The target is a class I SAM-dependent methyltransferase from Bacteria; the sequence may be one domain of it.

Target sequence: MLNAFVKEHSIHNVLEWGCGDGNQCALFAFPSYIGLDVSPTAIKNNRQKFSNDKTKTFFEVKEYLQQNPPQSPLSISLDVIYHLVDDSVFDTYMRHLFASSYAFVIIYSSNKTELHWEHVKHRKFTDWVKENAPSWNLSQVIPNKYPFDEKNPNHTSFADFYIFALTQNLTH

Starting binder, a 67-residue minibinder: GLSPADREVLRAQARQARRSRSFPKSAGLTFREWLGIHFPEQAERLERILAAAGPEDREIARPILED

Co-folded model of the target and the binder:
């Protein structure tokens, strides 16, 4: 899904908020990619893992923000939002995510309010976007290939792809 | 000489270069190389400004060139 979107829209750079262990990044075929995480260990490991690929660079979130970088044409959040159980952490994350892009934001996450575990909080983040980032419009929802099935929880997911575009870009 | 607008771009980039002295060099990249990979339009503008900069603007550019 992401590789096709990037090719279709001629997107040169993708910025990921929460790159984690880099397993998803290994599948990306983007012209260039910047991966951000709050974990210094995750960033160190990813820099080693992708050291032979100059198109993939990695930064701690604070480190990146201090450089006042240009906005990216696409910012992505993959399986992060429901791990942000503290409301202020979630709010700050969402503000960074949307401020970092001038064209598209893609979120892969659950979109319903539900508490599952002490370390997981599902949120209806589309309501947050309407209230706090009204310049951004939900242009598309793409269902994941393996919708959650409690009979097969290890191979299914609650998450879908949500594609946001700035209002001025909706009249193409 | 540079225009006032181009000099302000140069100053902004020099400030960013100074802040990135500990910039992690994934795959051995300098700041200018990193910018060229990820933000080529901004990199092209910076390179045009650096090429047009005279001796009077060299001190402003020094943090960018020393990367």
């Amino acid at each position: 899904m992401l590789n096709a979107f990037v090719k279709e829209h001629s997107i040169h750079n993708v910025l990921e908020w929460g790159c984690g262990d880099g397993n998803q990044c290994a599948l990306f075929a983007f012209p260039s990619y910047i991966g951000l995480d709050v974990s210094p260990t995750a960033i160190k490991n990813n820099r080693q893992k992708f050291s032979n690929d100059k198109t993939k660079t990695f930064f701690e979130v604070k480190e990146y923000l201090q450089q006042n970088p240009p906005q990216s044409p696409l910012s992505i959040s993959l399986d992060v939002i429901y791990h942000l159980v503290d409301d202020s952490v979630f709010d700050t994350y969402m503000r960074h995510l949307f401020a970092s892009s001038y064209a598209f934001v893609i979120i892969y996450s659950s979109n319903k309010t539900e508490l599952h575990w002490e370390h997981v909080k599902h949120r209806k983040f589309t309501d947050w976007v309407k209230e706090n980032a009204p310049s951004w419009n939900l242009s598309q929802v793409i269902p994941n290939k393996y919708p959650f099935d409690e009979k097969n929880p290890n191979h299914t997911s609650f998450a879908d792809f949500y594609i946001f575009a700035l209002t001025q870009n909706l009249t193409h | 000489g540079l225009s006032p607008a181009d000099r302000e771009v140069l100053r902004a980039q020099a400030r960013q270069a100074r802040r990135s002295r500990s910039f992690p060099k994934s795959a051995g990249l300098t700041f200018r190389e990193w910018l060229g990979i990820h933000f080529p339009e901004q990199a092209e503008r910076l390179e045009r400004i650096l090429a047009a900069a005279g001796p009077e603007d060299r001190e402003i550019a020094r943090p960018i060139l020393e990367d």

Every structure and every binding outcome described here comes from a structure prediction model, not from an experiment.

## Trial 1: Ala27Gln

The first trial makes one swap in the starting binder, Ala27Gln, on helix 1. Predicted affinity is lower. Ala27 is a small side chain that packs against the target's Lys54. With glutamine there, the model no longer settles on a reliable way for the binder to sit, so there are no new contacts to compare. The longer, polar side chain may not fit beside its present neighbors, but that is only an inference. The starting binder remains the parent sequence.

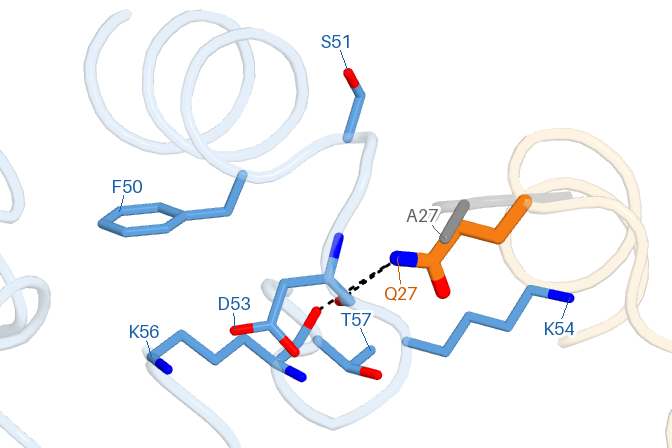
Close-up of Ala27Gln, with the old side chain in gray, the new one in orange, and target residues including Lys54, Lys56 and Thr57 in blue. Dashes in these pictures mark polar contacts in a single prediction; the description keeps to bonds found in a majority of the models.

## Trial 2: Pro24Leu and Ala27Gln

The same glutamine returns, now with a second helix 1 swap, Pro24Leu. This time predicted affinity is higher. In the parent sequence, Pro24 packs on the target's Arg47, Phe59 and Glu63; Leu24 keeps only Phe59. Gln27 now packs on Arg47 and Thr57, and its side chain hydrogen-bonds to the backbone of Phe58. The binder's Phe23 also picks up packing on Glu63. Since Ala27Gln alone does worse than the start, the glutamine seems to depend on its neighbor; Pro24Leu was not tried alone, so its own share is unknown. Both swaps are carried forward.

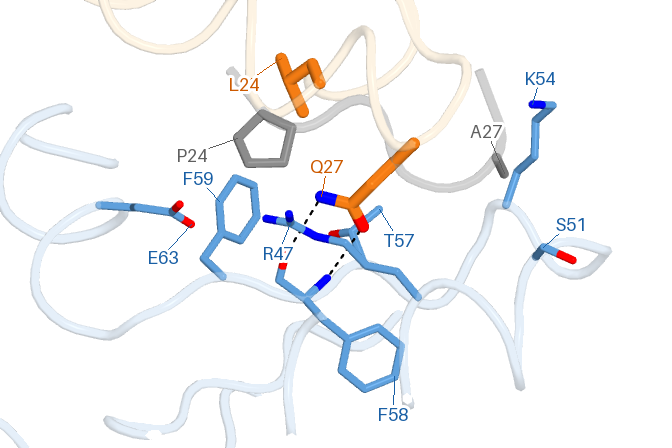
Close-up of Pro24Leu and Ala27Gln, with target residues including Arg47, Thr57, Phe58 and Phe59.

## Trial 3: Gln16Arg and Gln27Leu

This trial changes two helix 1 glutamines, Gln16Arg and Gln27Leu. Predicted affinity is far lower. Gln16 makes only light contact with the target's 67–70 stretch (Gln67, Asn68, Pro69, Pro70), whereas Gln27 has the packing and the hydrogen bond just described. Neither replacement can be placed with confidence. Leucine cannot make a side-chain hydrogen bond, which may be part of the problem, but the pair does not show which swap does the harm. The parent sequence stands.

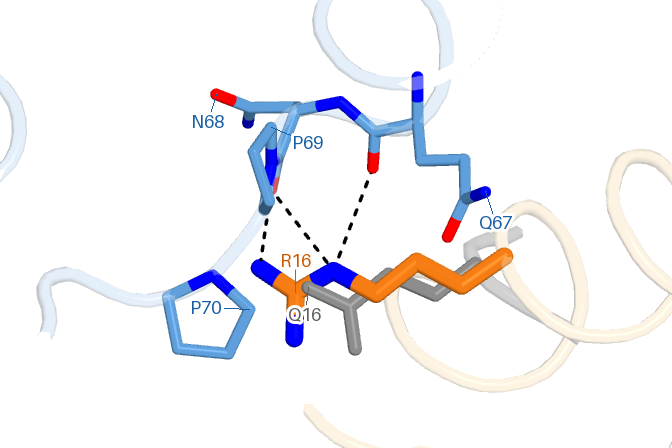
Close-up of Gln16Arg, with target residues Gln67, Asn68, Pro69 and Pro70.

## Trial 4: Gln27Ala and Trp34Tyr

Here Gln27Ala on helix 1 is paired with Trp34Tyr on helix 2, and predicted affinity is lower. Trp34 packs on the target's Ile34, Thr57, Phe59 and Tyr64 and hydrogen-bonds to Thr57. Tyr34 keeps the packing on Thr57 and Phe59 but loses the rest. Ala27 merely grazes Lys54. Ile37 gains a hydrogen bond from its backbone to Ser32, which does not make up the difference. Both new side chains are smaller than the old ones, and the likely cost is lost contact. The parent sequence is unchanged.

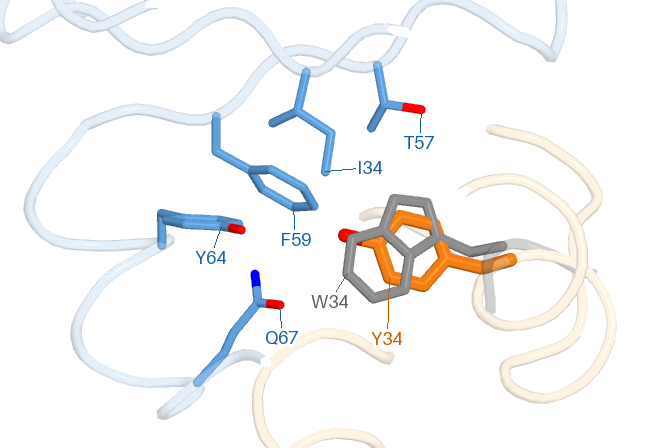
Close-up of Trp34Tyr, with target residues Ile34, Thr57, Phe59, Tyr64 and Gln67.

## Trial 5: Ser20Pro and Ser26Ala

Two helix 1 serines are swapped, Ser20Pro and Ser26Ala. The result is a lower predicted affinity. Ser20 packs on the target's Gln67, and Pro20 hardly reaches it. Ser26 sits lightly against Arg47, and Ala26 has no lasting contact with the target at all. These are small losses at the edge of the interface, and the trial cannot say which matters more. Neither swap is kept.

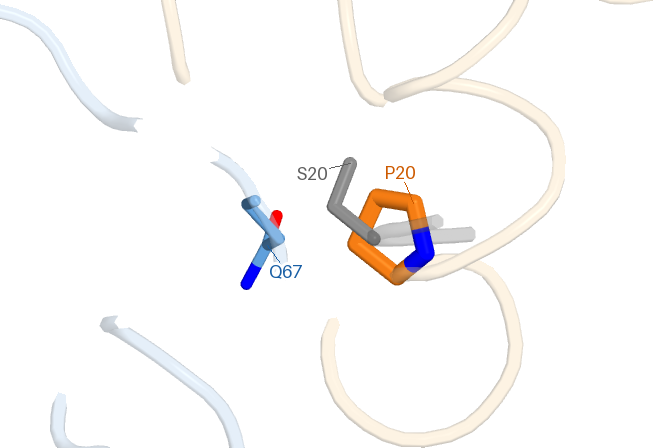
Close-up of Ser20Pro, with target residue Gln67.

## Trial 6: Arg19Leu and Trp34Gln

Arg19Leu on helix 1 is tried with Trp34Gln on helix 2, and predicted affinity is far lower. The side chain of Arg19 hydrogen-bonds to the backbone of the target's Gln66 and packs on Gln67. Trp34 fills its place among Ile34, Thr57, Phe59 and Tyr64. With both replaced, the model finds no dependable placement. Glutamine lacks tryptophan's large aromatic surface and leucine lacks arginine's charge and polarity, so either could plausibly contribute. The parent sequence holds.

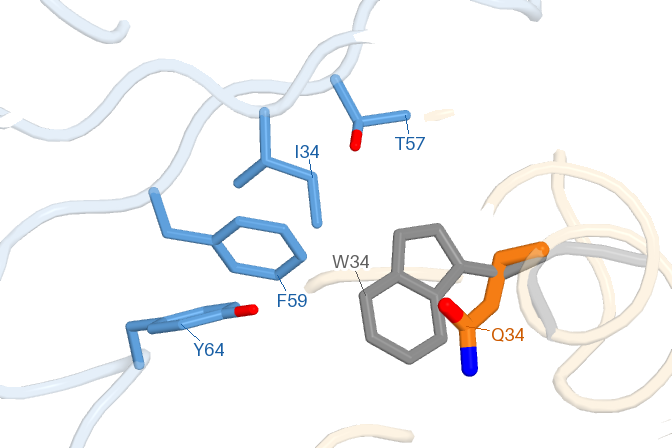
Close-up of Trp34Gln, the variant laid onto the earlier design's pose, with target residues Ile34, Thr57, Phe59 and Tyr64.

## Trial 7: Gln16Asn and Ile37Phe

Gln16Asn shortens a helix 1 side chain, while Ile37Phe enlarges one on helix 2. Predicted affinity is far lower for the pair. Ile37 packs on the target's Lys54, and its backbone hydrogen-bonds to His12. Phenylalanine is bulkier and may be too large for that spot. The predicted complex is too uncertain to confirm this, and Gln16Asn came along with it. Neither swap goes forward.

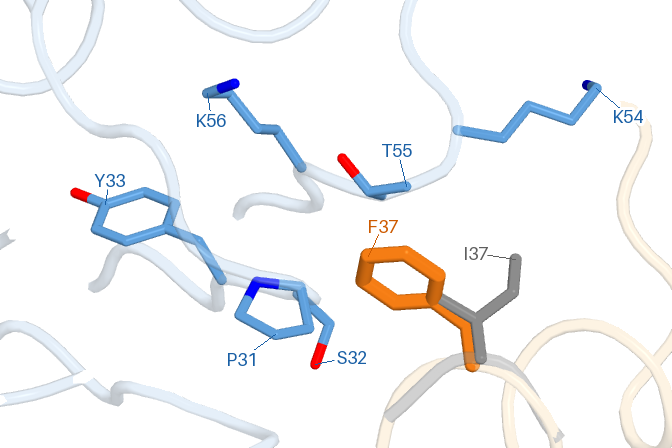
Close-up of Ile37Phe, the variant laid onto the earlier design's pose, with target residues including Ser32, Tyr33, Lys54 and Thr55.

## Trial 8: Arg19Gln and Ile37Gln

The same two helices are changed again, with Arg19Gln and Ile37Gln. Predicted affinity is once more far lower. Arg19 gives up its positive charge for a shorter neutral side chain, and Ile37 gives up a hydrophobic side chain for a polar one. Either change could weaken the contacts with Gln66 and Gln67 or with Lys54, but the model offers no trustworthy pose in which to check. The parent sequence still has Arg19 and Ile37.

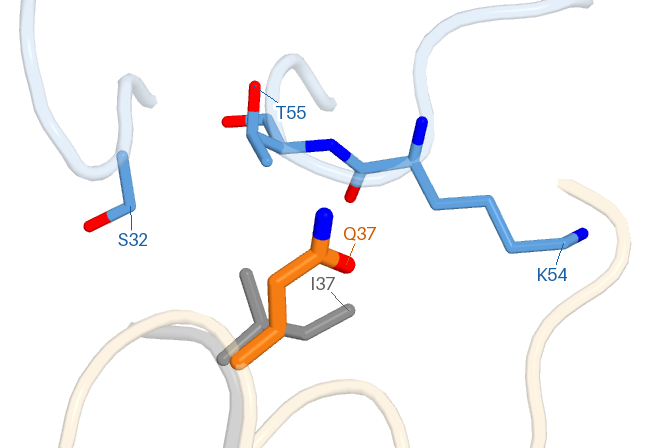
Close-up of Ile37Gln, the variant laid onto the earlier design's pose, with target residues Ser32, Lys54 and Thr55.

## Trial 9: Ser26Asp

A single swap, Ser26Asp, is made on helix 1, and predicted affinity is higher. Ser26 only brushes the target's Arg47; Asp26 forms a salt bridge with it. Opposite charges attract, and that is the likely reason for the gain. Next door, the backbone of Gln27 also gains a hydrogen bond to Lys54. Because nothing else was changed, the improvement belongs to this swap. Asp26 joins the parent sequence.

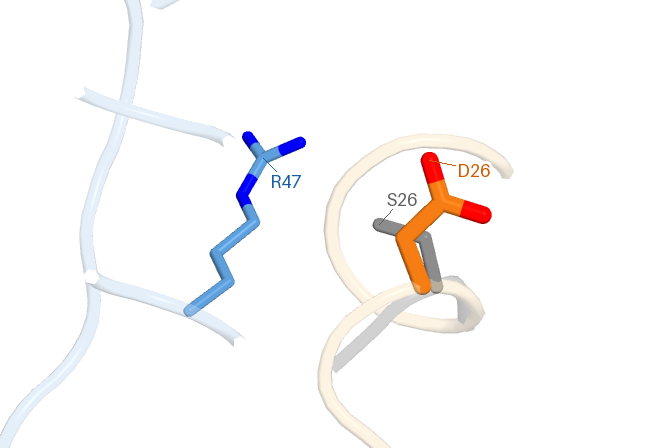
Close-up of Ser26Asp, with target residue Arg47.

## Trial 10: Gln27Leu

Gln27Leu, seen earlier in a pair, is now tried alone. Predicted affinity is far lower. Gln27 packs on the target's Arg47 and Thr57, bonds through its side chain to the backbone of Phe58, and bonds through its own backbone to Lys54. Leucine is similar in size but has no polar group to replace the side-chain hydrogen bond, a reasonable explanation even though the variant's pose is unclear. The swap is harmful by itself in this parent sequence, which keeps Gln27.

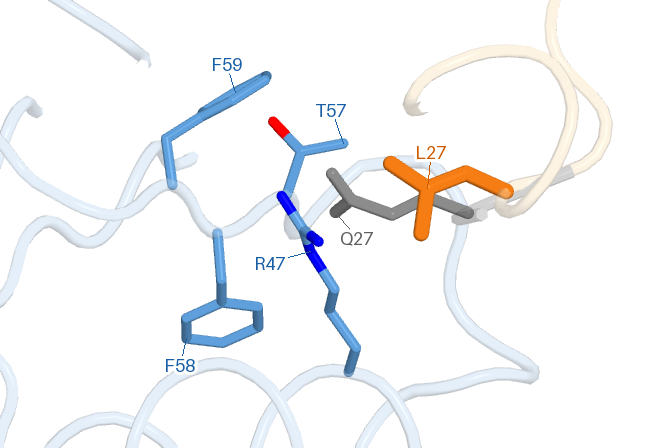
Close-up of Gln27Leu, with target residues Arg47, Thr57, Phe58 and Phe59.

## Trial 11: Arg19Met and Leu24Val

Two more helix 1 positions change together, Arg19Met and Leu24Val. Predicted affinity is far lower. Methionine is long but uncharged, so it cannot replace Arg19's side-chain hydrogen bond to the backbone of Gln66. Valine is shorter than leucine and may reach the target's Phe59 less well. No reliable pose emerges, and the two effects cannot be separated. The parent sequence is retained.

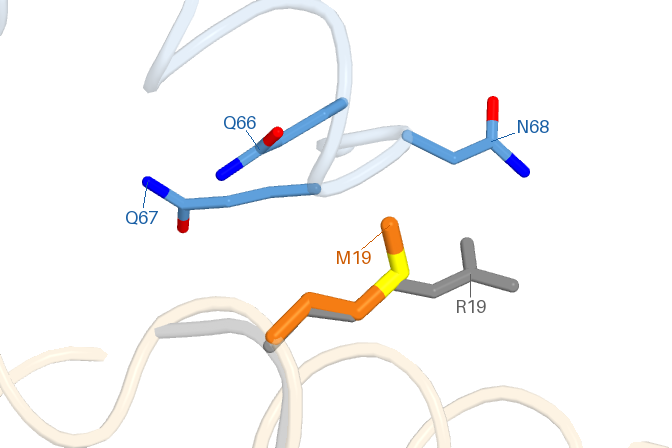
Close-up of Arg19Met, the variant laid onto the earlier design's pose, with target residues Gln66, Gln67 and Asn68.

## Trial 12: Phe39Ala

Phe39Ala is a lone swap in the loop after helix 2, and it leaves predicted affinity far lower. Phe39 packs on the target's Asn13, Ile34 and Pro70. Alanine removes the aromatic ring and nearly all of that surface, and the model loses its confident placement of the binder. The size of the drop suggests that this bulky hydrophobic side chain matters a great deal. Phe39 stays.

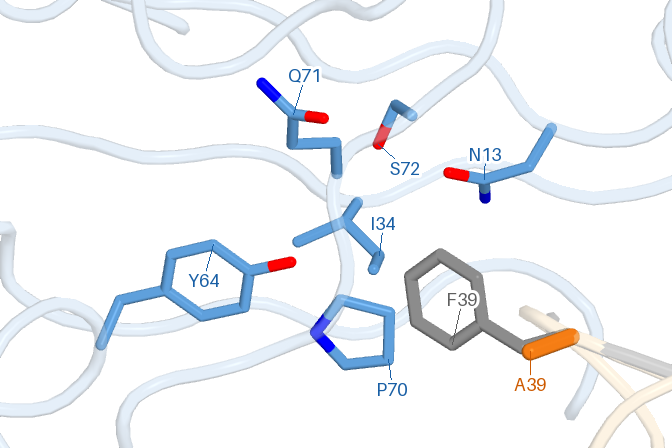
Close-up of Phe39Ala, the variant laid onto the earlier design's pose, with target residues including Asn13, Ile34 and Pro70.

## Trial 13: Val9Ala and Phe23Gly

Both swaps, Val9Ala and Phe23Gly, are on helix 1 and both trim a side chain. Predicted affinity is higher. Position 9 has no steady contact with the target before or after. Phe23 packs on Phe59 and Glu63, and Gly23 only skims Arg47 and Glu63. Ile37 also loses packing on Thr55. Contacts are lost rather than gained, so they do not explain the improvement, and the pair leaves open which swap brings it. Both enter the parent sequence.

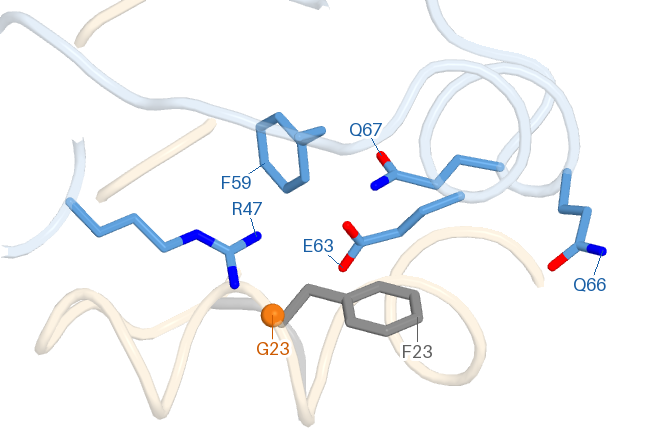
Close-up of Phe23Gly, with target residues Arg47, Phe59, Glu63, Gln66 and Gln67.

## Trial 14: Leu24Phe and Ile37Ala

Leu24Phe on helix 1 is combined with Ile37Ala on helix 2, and predicted affinity is far lower. The binder shifts on the target. Phe24 trades packing on Phe59 for a faint touch on Thr57. Ala37 loses Lys54, and its backbone bonds to Ser32 instead of His12. The Asp26–Arg47 salt bridge goes, as do Gln27's packing on Arg47 and its backbone bond to Lys54. A poor fit at either position could start such a shift. The parent sequence is kept.

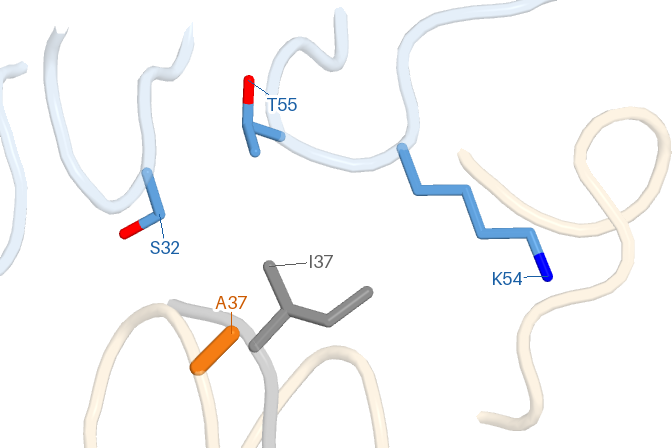
Close-up of Ile37Ala, with target residues Ser32, Lys54 and Thr55.

## Trial 15: Gln27Glu

Gln27Glu changes one helix 1 side chain to an acid of nearly the same size. Predicted affinity is far lower, and Glu27 has no lasting contact with the target. Everything Gln27 did with Arg47, Lys54, Thr57 and Phe58 is gone. Since size barely changes, the negative charge is the likely culprit, even with Arg47 and Lys54 nearby. Gln27 remains in place.

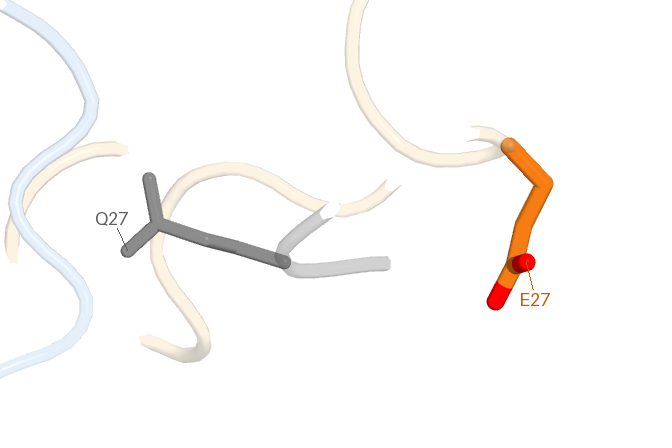
Close-up of Gln27Glu, the old binder laid onto the new pose, with no target residue close enough to be drawn.

## Trial 16: Gln42Asn

Gln42Asn shortens a side chain on helix 3 while keeping its amide. Predicted affinity is lower. Asn42 still packs on the target's Pro70, as Gln42 does. Elsewhere, Ile37 gains packing on Thr55, while Gln27 loses its backbone hydrogen bond to Lys54. That loss may contribute, but the contacts at position 42 itself do not account for the result. The swap is not adopted.

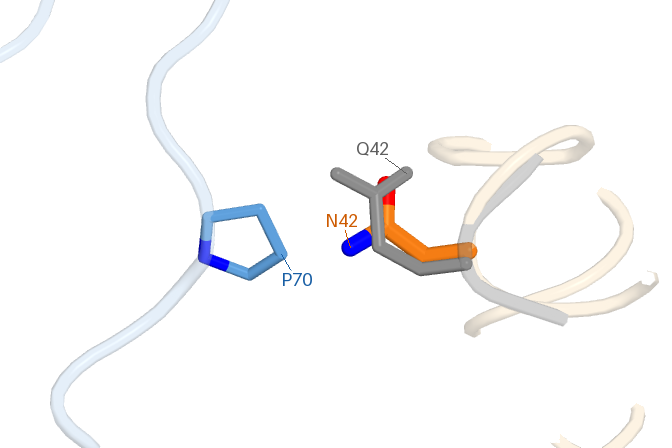
Close-up of Gln42Asn, with target residue Pro70.

The best design overall is therefore the one from trial 13, carrying Val9Ala, Phe23Gly, Pro24Leu, Ser26Asp and Ala27Gln. Its predicted affinity is far higher than that of the starting binder.

Final binder: GLSPADREALRAQARQARRSRSGLKDQGLTFREWLGIHFPEQAERLERILAAAGPEDREIARPILED

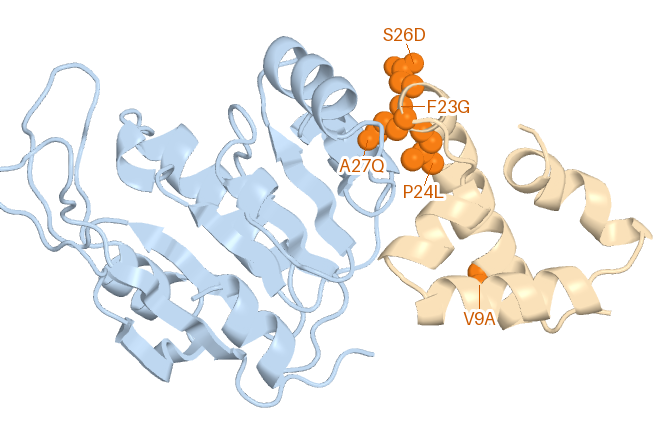
The whole final complex, with the target in pale blue, the binder in pale orange, and the side chains that differ from the start as orange spheres.

## What this target wants from a binder

The predictions favor a helix 1 that meets Arg47 with an acid at position 26 and places a neutral glutamine at 27. Leucine and glutamic acid each fail alone at 27, and alanine does worse in a pair. That glutamine helps only once Leu24 is beside it, and valine or phenylalanine at 24 fares badly in pairs. Arg19 looks worth keeping near Gln66 and Gln67, though each of its replacements came with another swap.

On helix 2, a large aromatic side chain at 34 suits the patch formed by Ile34, Thr57, Phe59 and Tyr64, and tryptophan is favored over tyrosine or glutamine. Isoleucine is favored at 37 over larger, smaller or polar choices. Both lessons rest on paired swaps. Phe39 has firmer support as a bulky hydrophobic contact for Ile34 and Pro70, and Gln42 is preferred to asparagine. His38 hydrogen-bonds to Asn13, Ser32 and Thr57, but was never varied.

The predictions advise against trimming Phe39 or putting a greasy or acidic side chain at 27. They also warn against counting contacts alone: the glycine at 23 arrives with a gain despite touching less of the target.